Client: The target is a DUF1832 domain-containing protein from Bacillales: MSNRRMNLSEEGKKILDLIVEILEVERPMAVKVALAKGISVSNGPVLETFSNSKNKWTIPDNIIKDKEYLLFKHLILNEVQKPLDEEHLHQHMLLFIEKGLHTLKHEYEGKTSLEDFRLSIL

The starting antibody Fv, numbered sequentially along each chain, is: VH: QVQLQQSGAELSKPGASVKMSCKASGYTFTYDAMHWIKQRPGQGLEWIGYINPYNGNTEYNQNFKDKATLTADKSSSTAYMELSSLTSEDSAVYYCARADYALGYWGQGTTLTVSS VL: DIQLTQSPSSLAVSAGDNVTMSCKSSQSLYNDNKDINALAWYQQKPGQSPKLLIYWATLQYSGVPDRFTGSGSGTDFTLTISRVQVEDLAIYYCHQLLSGFTFGGGTKLEIK

Structure prediction before any mutation:
């Protein structure tokens, strides 16, 4: 497998930090919430090529562990409706995380309370 | 299912303006950019621009910066394109398309005829 | 601006043939942050809206038959249609999504 790292865009990182603060969760959990959200609101693989920033943040390799990895892998494969090798799986995973982050930010800004926002993502 | 329903055919005179619409359903309108594409009869596809419905930000093809104005209404999930100072060169089919992987979902097109 | 040049402008083949067509970009379409090539291929049948076939240069969109394959990277890209069928009569466009979102001029495929 290619040892390619998943590099979050600068805007994606800003949103991730916002979500960590709002939900009061650790960054690994915020990444997984974003990944789940991105998959759930997508209608196929993600097109949005979020900005190619020079100030990137690398998602740590161990955030999504064995059992969770298999779960997210199956969810992604079901969403894109075709087999993916590991390199393409990671590319899709990264873009689902990016889309999930933007979606969560949008949903937060449209809510009148933190409780309403938290319920909308659960 | 995602659907993009465009407004009906337009017949206009040179020098006028026209505003056409693209109503989105089956997804949350503000999650993806909306692109607009021109195709003159028997010719290829020409990108006009996109709008981000979340914040109203736009990007235009240089050739359309003084021709097209893109707007979006979140409350009705509808994107709009206004074409000004019409000429016969503006006679074409105009598509809206939602960015999904590339342009994965296209409207049916709006035909504009500009006749003297 | 990024320019896309498609060749040939048209071709005619027999059903069952394999077909290739080219899209060349004036600039690299590689996004190294995401490790993707920002190029897509579309099929437009007569009287219809375009339909997405291939994204990120090589990946088939959902519901697209396996006989449509994309290849290439950087500036040189190819769409291949294996075992062409009568319903593949269409114009095929490439489209770049890196900057300015330009389309190629199209390749018209006819079936003898």
């Amino acid at each position: 497998m290619s040892n390619r790292r998943m590099n979050l865009s600068e805007e994606g990182k800003k949103i991730l930090d916002l979500i960590v603060e709002i939900l009061e969760v650790e960054r690994p959990m915020a990444v997984k919430v974003a990944l789940a959200k991105g998959i759930s609101v997508s209608n196929g693989p993600v097109l949005e090529t979020f900005s190619n920033s020079k100030n990137k943040w690398t998602i740590p390799d161990n955030i999504i562990k064995d059992k969770e990895y298999l779960l997210f892998k199956h969810l992604i494969l079901n969403e894109v409706q075709k087999p993916l090798d590991e390199e393409h799986l990671h590319q899709h995973m990264l873009l689902f995380i990016e889309k999930g982050l933007h979606t969560l930010k949008h949903e937060y800004e449209g809510k009148t309370s933190l409780e309403d926002f938290r319920l909308s993502i659960l | 299912q995602v659907q993009l329903q465009q407004s009906g055919a337009e017949l206009s005179k040179p020098g006028a303006s026209v505003k056409m619409s693209c109503k989105a359903s089956g997804y949350t309108f503000t999650y993806d950019a909306m692109h607009w594409i021109k195709q003159r009869p028997g010719q290829g596809l020409e990108w006009i621009g996109y709008i981000n419905p979340y914040n109203g930000n736009t990007e235009y093809n240089q050739n359309f910066k003084d021709k097209a104005t893109l707007t979006a209404d979140k409350s009705s999930s509808t994107a709009y394109m206004e074409l000004s100072s019409l000429t016969s060169e503006d006679s074409a089919v105009y598509y809206c398309a939602r960015a999904d992987y590339a342009l994965g979902y296209w409207g049916q097109g709006t035909t504009l005829t500009v006749s003297s | 601006d990024i320019q896309l040049t498609q060749s040939p402008s048209s071709l005619a083949v027999s059903a069952g043939d394999n077909v290739t067509m080219s899209c060349k970009s004036s600039q690299s379409l590689y996004n190294d942050n995401k490790d993707i090539n920002a190029l897509a291929w579309y099929q437009q049948k007569p009287g219809q809206s375009p339909k997405l076939l291939i994204y990120w240069a090589t990946l088939q969109y959902s519901g697209v038959p396996d006989r449509f394959t994309g290849s290439g990277s950087g500036t040189d890209f190819t769409l291949t249609i294996s075992r062409v069928q009568v319903e593949d009569l269409a114009i095929y466009y490439c489209h770049q999504l890196l900057s300015g979102f330009t389309f190629g001029g199209g390749t018209k495929l006819e079936i003898k």

Consultant: The structures and binding changes all come from a computational model, not from measurement.

Client: The first step is L:Y55I, in the light-chain framework. Is that a stronger binder or a weaker one?

Consultant: A weaker one, by prediction. L:Tyr55 packs against the target's His92 and hydrogen-bonds to it. Isoleucine has neither ring nor hydroxyl, which may be why the variant has no reliable pose.

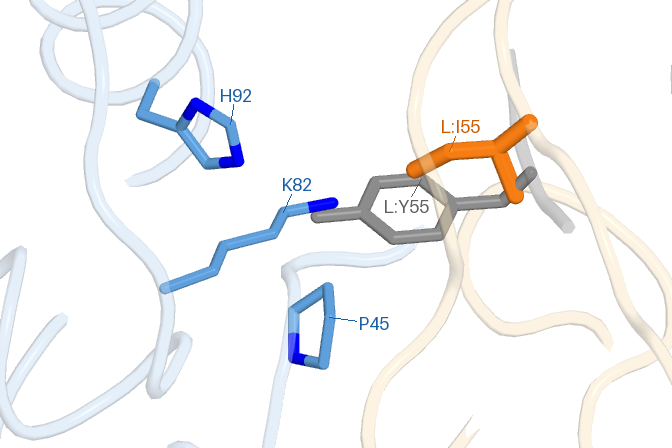
L:Y55I near Pro45, Lys82 and His92, with the old side chain gray, the new one orange and target residues blue. Dashes in these pictures mark polar contacts in a single prediction; some don't hold up in repeat predictions, and the text doesn't count them.

Client: How does L:L97G, in CDR-L3, compare with the start?

Consultant: It is predicted to bind better, and is kept. Leucine rests against target Leu47, whereas glycine only grazes Thr49. In the heavy chain, H:Val2 gains contact with target Asn43 and H:Asp100 with Glu48, so the benefit may arise indirectly.

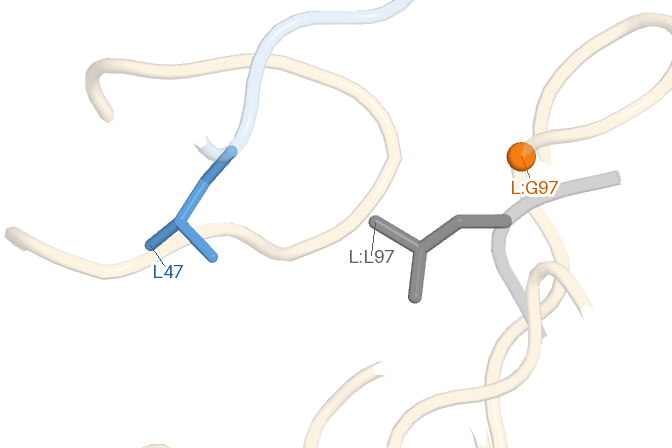
L:L97G beside target Leu47.

Client: Does H:D100K, in CDR-H3, enhance or reduce affinity?

Consultant: It sharply reduces predicted affinity. H:Asp100 pairs backbones with target Leu47, touches Glu48 and hydrogen-bonds to Thr49. A long, positive lysine may disrupt that arrangement, though its placement is too uncertain to tell.

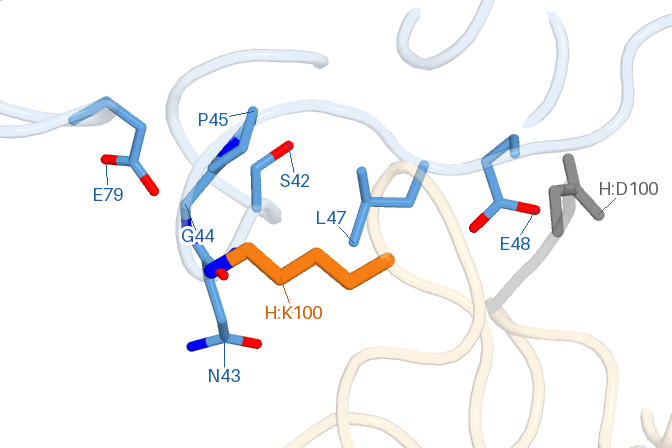
H:D100K laid onto the earlier pose, near target Leu47, Glu48 and Glu79.

Client: How would L:K34Y, in CDR-L1, fare against the best design so far?

Consultant: Far better in the model, so it carries forward. A salt bridge to target Glu98 becomes a hydrogen bond, while packing against Leu94, Leu95 and Glu98 extends to Phe50. Tyrosine plausibly suits this patch by offering a ring to the hydrophobic residues and a hydroxyl to the acid.

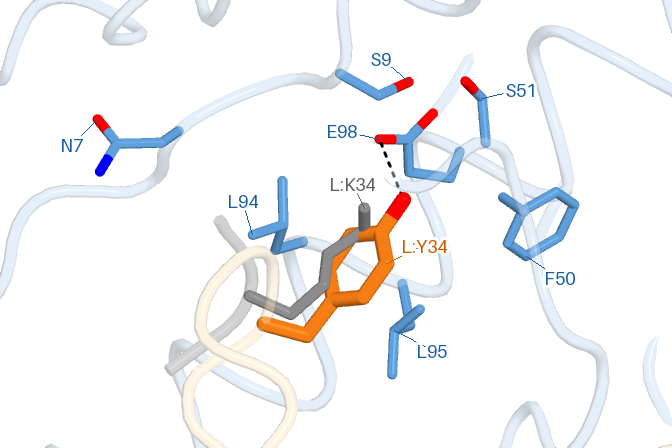
L:K34Y among target Phe50, Leu94, Leu95 and Glu98.

Client: Which way does H:A102G, in CDR-H3, push binding?

Consultant: Downward, as modelled. Alanine sits against target Leu47, which glycine hardly reaches. Removing the methyl group probably costs hydrophobic contact and may loosen the loop.

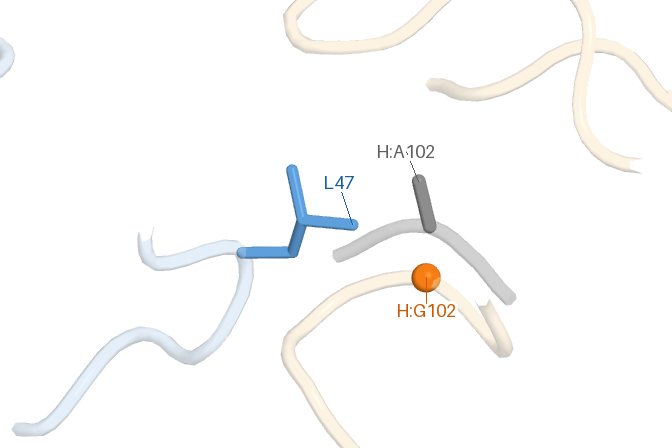
H:A102G beside target Leu47.

Client: What happens with H:D32N/L:Y30L/L:T58V/L:G97L?

Consultant: Predicted binding improves, making this the best design so far. The pose shifts, and the restored L:Leu97 now packs against target Phe50 and pairs with its backbone, so leucine's value seems to depend on context. In CDR-H1, H:Asn32 gives up a salt bridge to target Lys99 but removes a negative charge beside Glu48, which H:Tyr50 and H:Asn52 now engage. L:Leu30 and L:Val58 only brush the target. No single edit can take the credit.

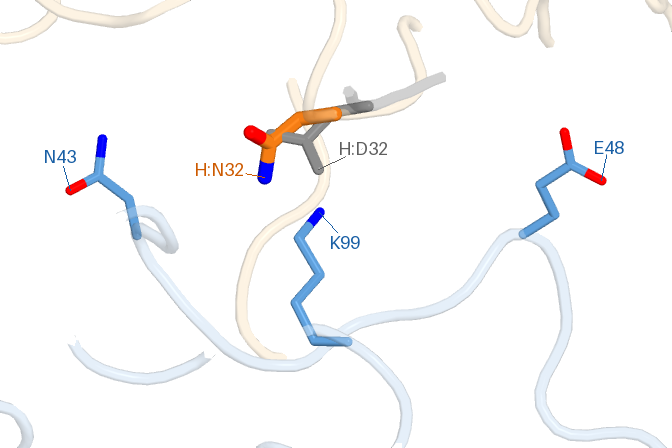
H:D32N near target Asn43, Glu48 and Lys99.

Client: Is the binder stronger or weaker with L:D35G, in CDR-L1?

Consultant: Neither; it is predicted to bind equivalently, and aspartate stays. Glycine keeps the backbone hydrogen bond to target Gln91, but loses both a salt bridge to Arg4 and a likely repulsion from Glu87. Those changes may cancel.

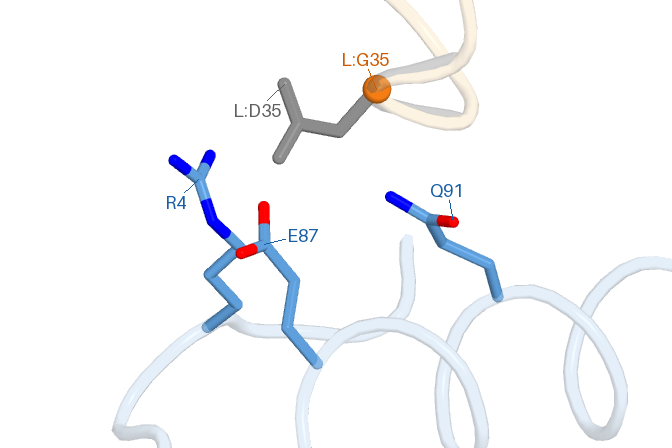
L:D35G with target Arg4, Glu87 and Gln91.

Client: How does the framework edit L:Y55D compare with the best design so far?

Consultant: It is expected to bind far worse, and no dependable pose emerges. Like isoleucine, aspartate presumably cannot reproduce tyrosine's packing and hydrogen bond with target His92, and its charge may be costly to bury.

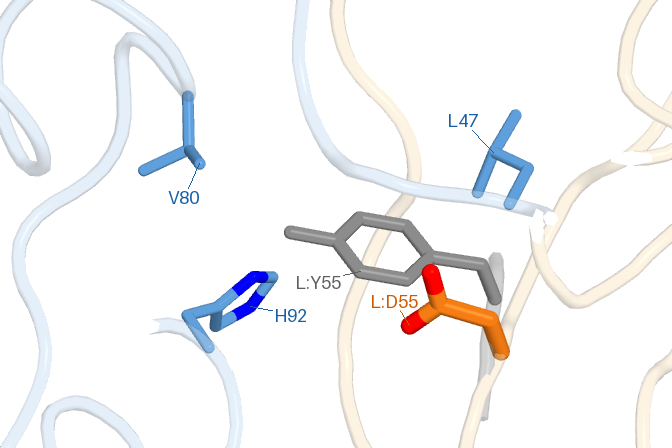
L:Y55D near target Leu47, Val80 and His92.

Client: How would you classify H:Y101G, in CDR-H3?

Consultant: As strongly affinity-reducing in the prediction. The ring lies against target Gly44, Pro45 and Val80, while glycine merely skims Leu47 and Glu48. The pose shifts, and H:Tyr50 and H:Asn52 let go of target Glu48, suggesting that the ring helps seat the heavy chain.

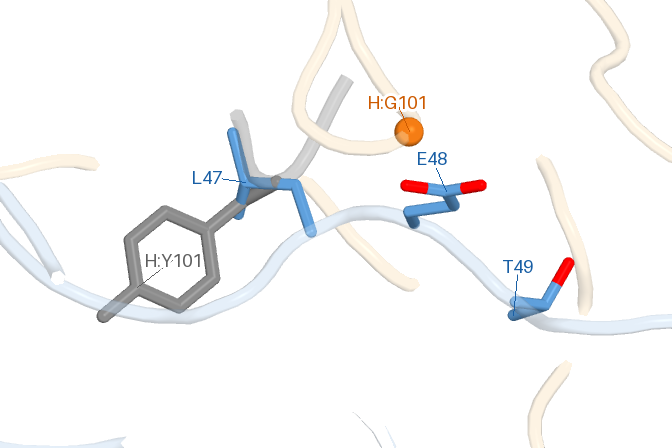
H:Y101G, with the old binder laid onto the new pose, near target Leu47, Glu48 and Thr49.

Client: Were the binder to carry L:L59K, in CDR-L2, how would it fare?

Consultant: Far worse, the model suggests. Both side chains contact target His88, so that contact doesn't explain it. The cost may lie nearby: L:Tyr55 switches its hydrogen bond from target His92 to Lys82, and H:Tyr101 leaves Val80 and bonds to His92.

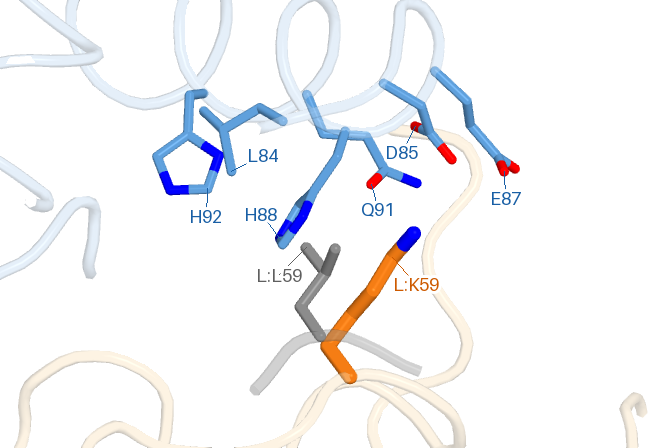
L:L59K near target Glu87, His88 and His92.

Client: In which direction does H:Y54R/H:D100S/H:Y101F/L:N33D move binding?

Consultant: Predicted binding goes down. H:Arg54 keeps contact with target His106 but loses the hydrogen bond to Glu109, and H:Ser100 loses backbone pairing with Val46. H:Phe101 preserves the ring's packing and adds target His92. L:Asp33 trades target Asn7 for hydrogen bonds to Ser53 and a salt bridge to Lys56. The losses may outweigh the gains, but this step cannot assign blame.

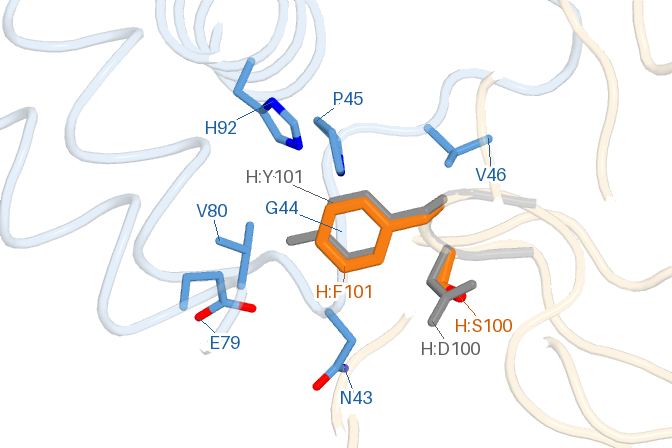
H:Y101F/H:D100S near target Gly44, Pro45, Val46, Val80 and His92.

Client: What happens to binding with L:N33I, in CDR-L1?

Consultant: It stays level in the model, so asparagine remains. Isoleucine retains target Asn7 and Lys56 and adds Leu8, Ser9, Asn52 and Ser53. Meanwhile, CDR-H3 loses contacts with target Val46 and Val80, possibly offsetting the extra packing.

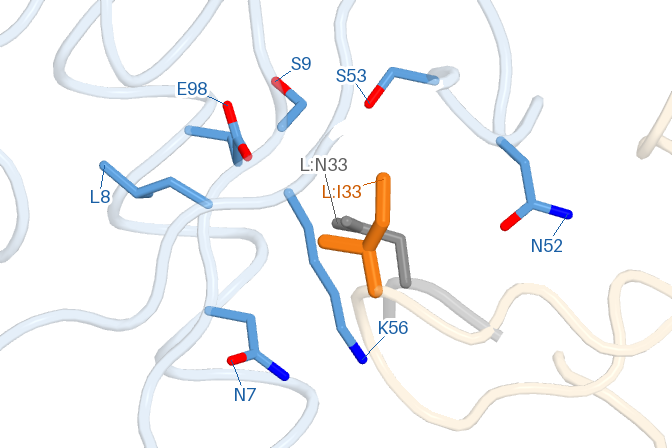
L:N33I among target Asn7, Leu8, Ser9, Asn52, Ser53 and Lys56.

Client: Does H:A102I make a stronger or weaker binder?

Consultant: A much weaker one, as computed. Alanine now just grazes target Val46. Isoleucine reaches Leu47, but the pose shifts and CDR-H2 loses its hold on target Glu48. Since glycine also does worse, this position seems to suit a small side chain.

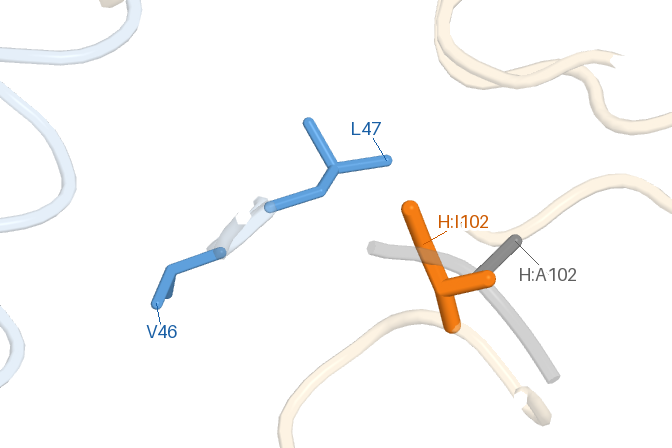
H:A102I beside target Val46 and Leu47.

Client: Following H:Y50F, in CDR-H2, how does the binder compare?

Consultant: It is predicted to bind comparably, and tyrosine stays. Either ring rests against target Glu48, so the hydroxyl appears dispensable.

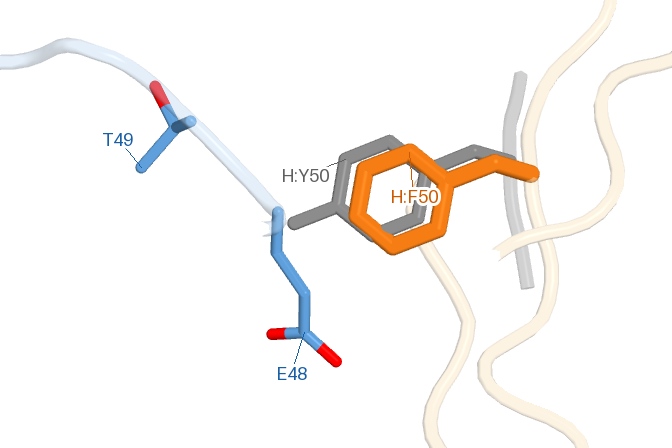
H:Y50F beside target Glu48 and Thr49.

Client: Is L:I36Y, in CDR-L1, enhancing, reducing or neutral?

Consultant: It reduces modelled affinity. Isoleucine fits against target Phe50 and Gln91, whereas tyrosine makes only glancing contact with Gln91 and Leu95. Heavy-chain contacts with target Val46, Glu48 and Val80 slip too, suggesting that the larger ring fits poorly.

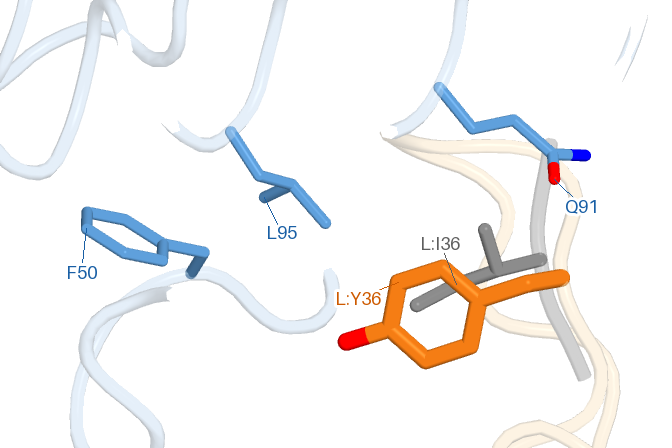
L:I36Y near target Phe50, Gln91 and Leu95.

Client: How would H:Y54W/L:N33M/L:Y34G/L:L59G fare?

Consultant: Far worse by prediction, with no trustworthy pose. The glycines remove side chains that meet target Leu47, Leu94, Leu95, Glu98 and His88. The other edits replace hydrogen-bond partners of target Glu109 and Asn7. Losing L:Tyr34 is a plausible cause, but it is not isolated here.

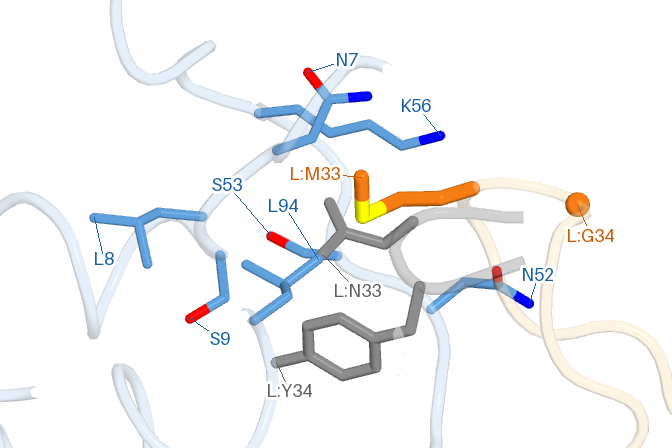
L:N33M/L:Y34G laid onto the earlier pose, near target Asn7, Lys56 and Leu94.

Client: Which design is best overall?

Consultant: The one from step six, carrying H:D32N/L:Y30L/L:K34Y/L:T58V, with L:Leu97 restored. It has a confidently modelled interface and is predicted to bind far better than the start: VH: QVQLQQSGAELSKPGASVKMSCKASGYTFTYNAMHWIKQRPGQGLEWIGYINPYNGNTEYNQNFKDKATLTADKSSSTAYMELSSLTSEDSAVYYCARADYALGYWGQGTTLTVSS VL: DIQLTQSPSSLAVSAGDNVTMSCKSSQSLLNDNYDINALAWYQQKPGQSPKLLIYWAVLQYSGVPDRFTGSGSGTDFTLTISRVQVEDLAIYYCHQLLSGFTFGGGTKLEIK

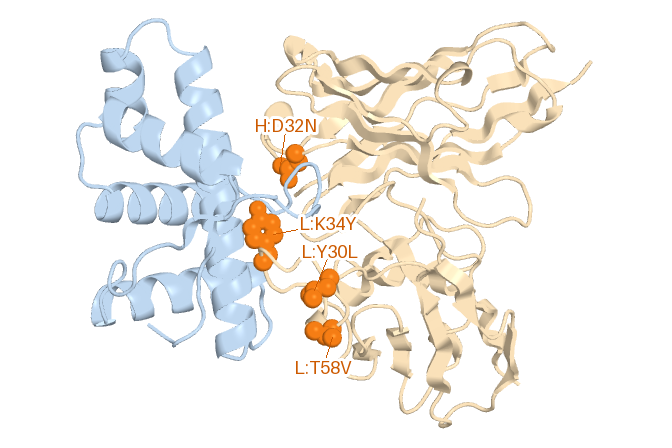
The final complex, with the target pale blue, the binder pale orange and side chains that differ from the start as orange spheres.

Client: What does this target want from a binder?

Consultant: The predictions favor aromatic anchors: L:Tyr34 against target Leu94, Leu95 and Glu98, L:Tyr55 against His92, and H:Tyr101 against Gly44, Pro45 and Val80. Around them, they favor aliphatic side chains of fitting size: L:Ile36 at target Phe50, L:Leu59 at His88, and a small H:Ala102. Neutral H:Asn32 and L:Leu97 are supported only as part of a combination.

L:Asn33, L:Asp35 and H:Tyr50 each tolerate the single edit tried. Predicted binding suffers from stripping the aromatic anchors, placing lysine at H:100 or L:59, or adding bulk at H:102 or L:36, so those are the changes to avoid.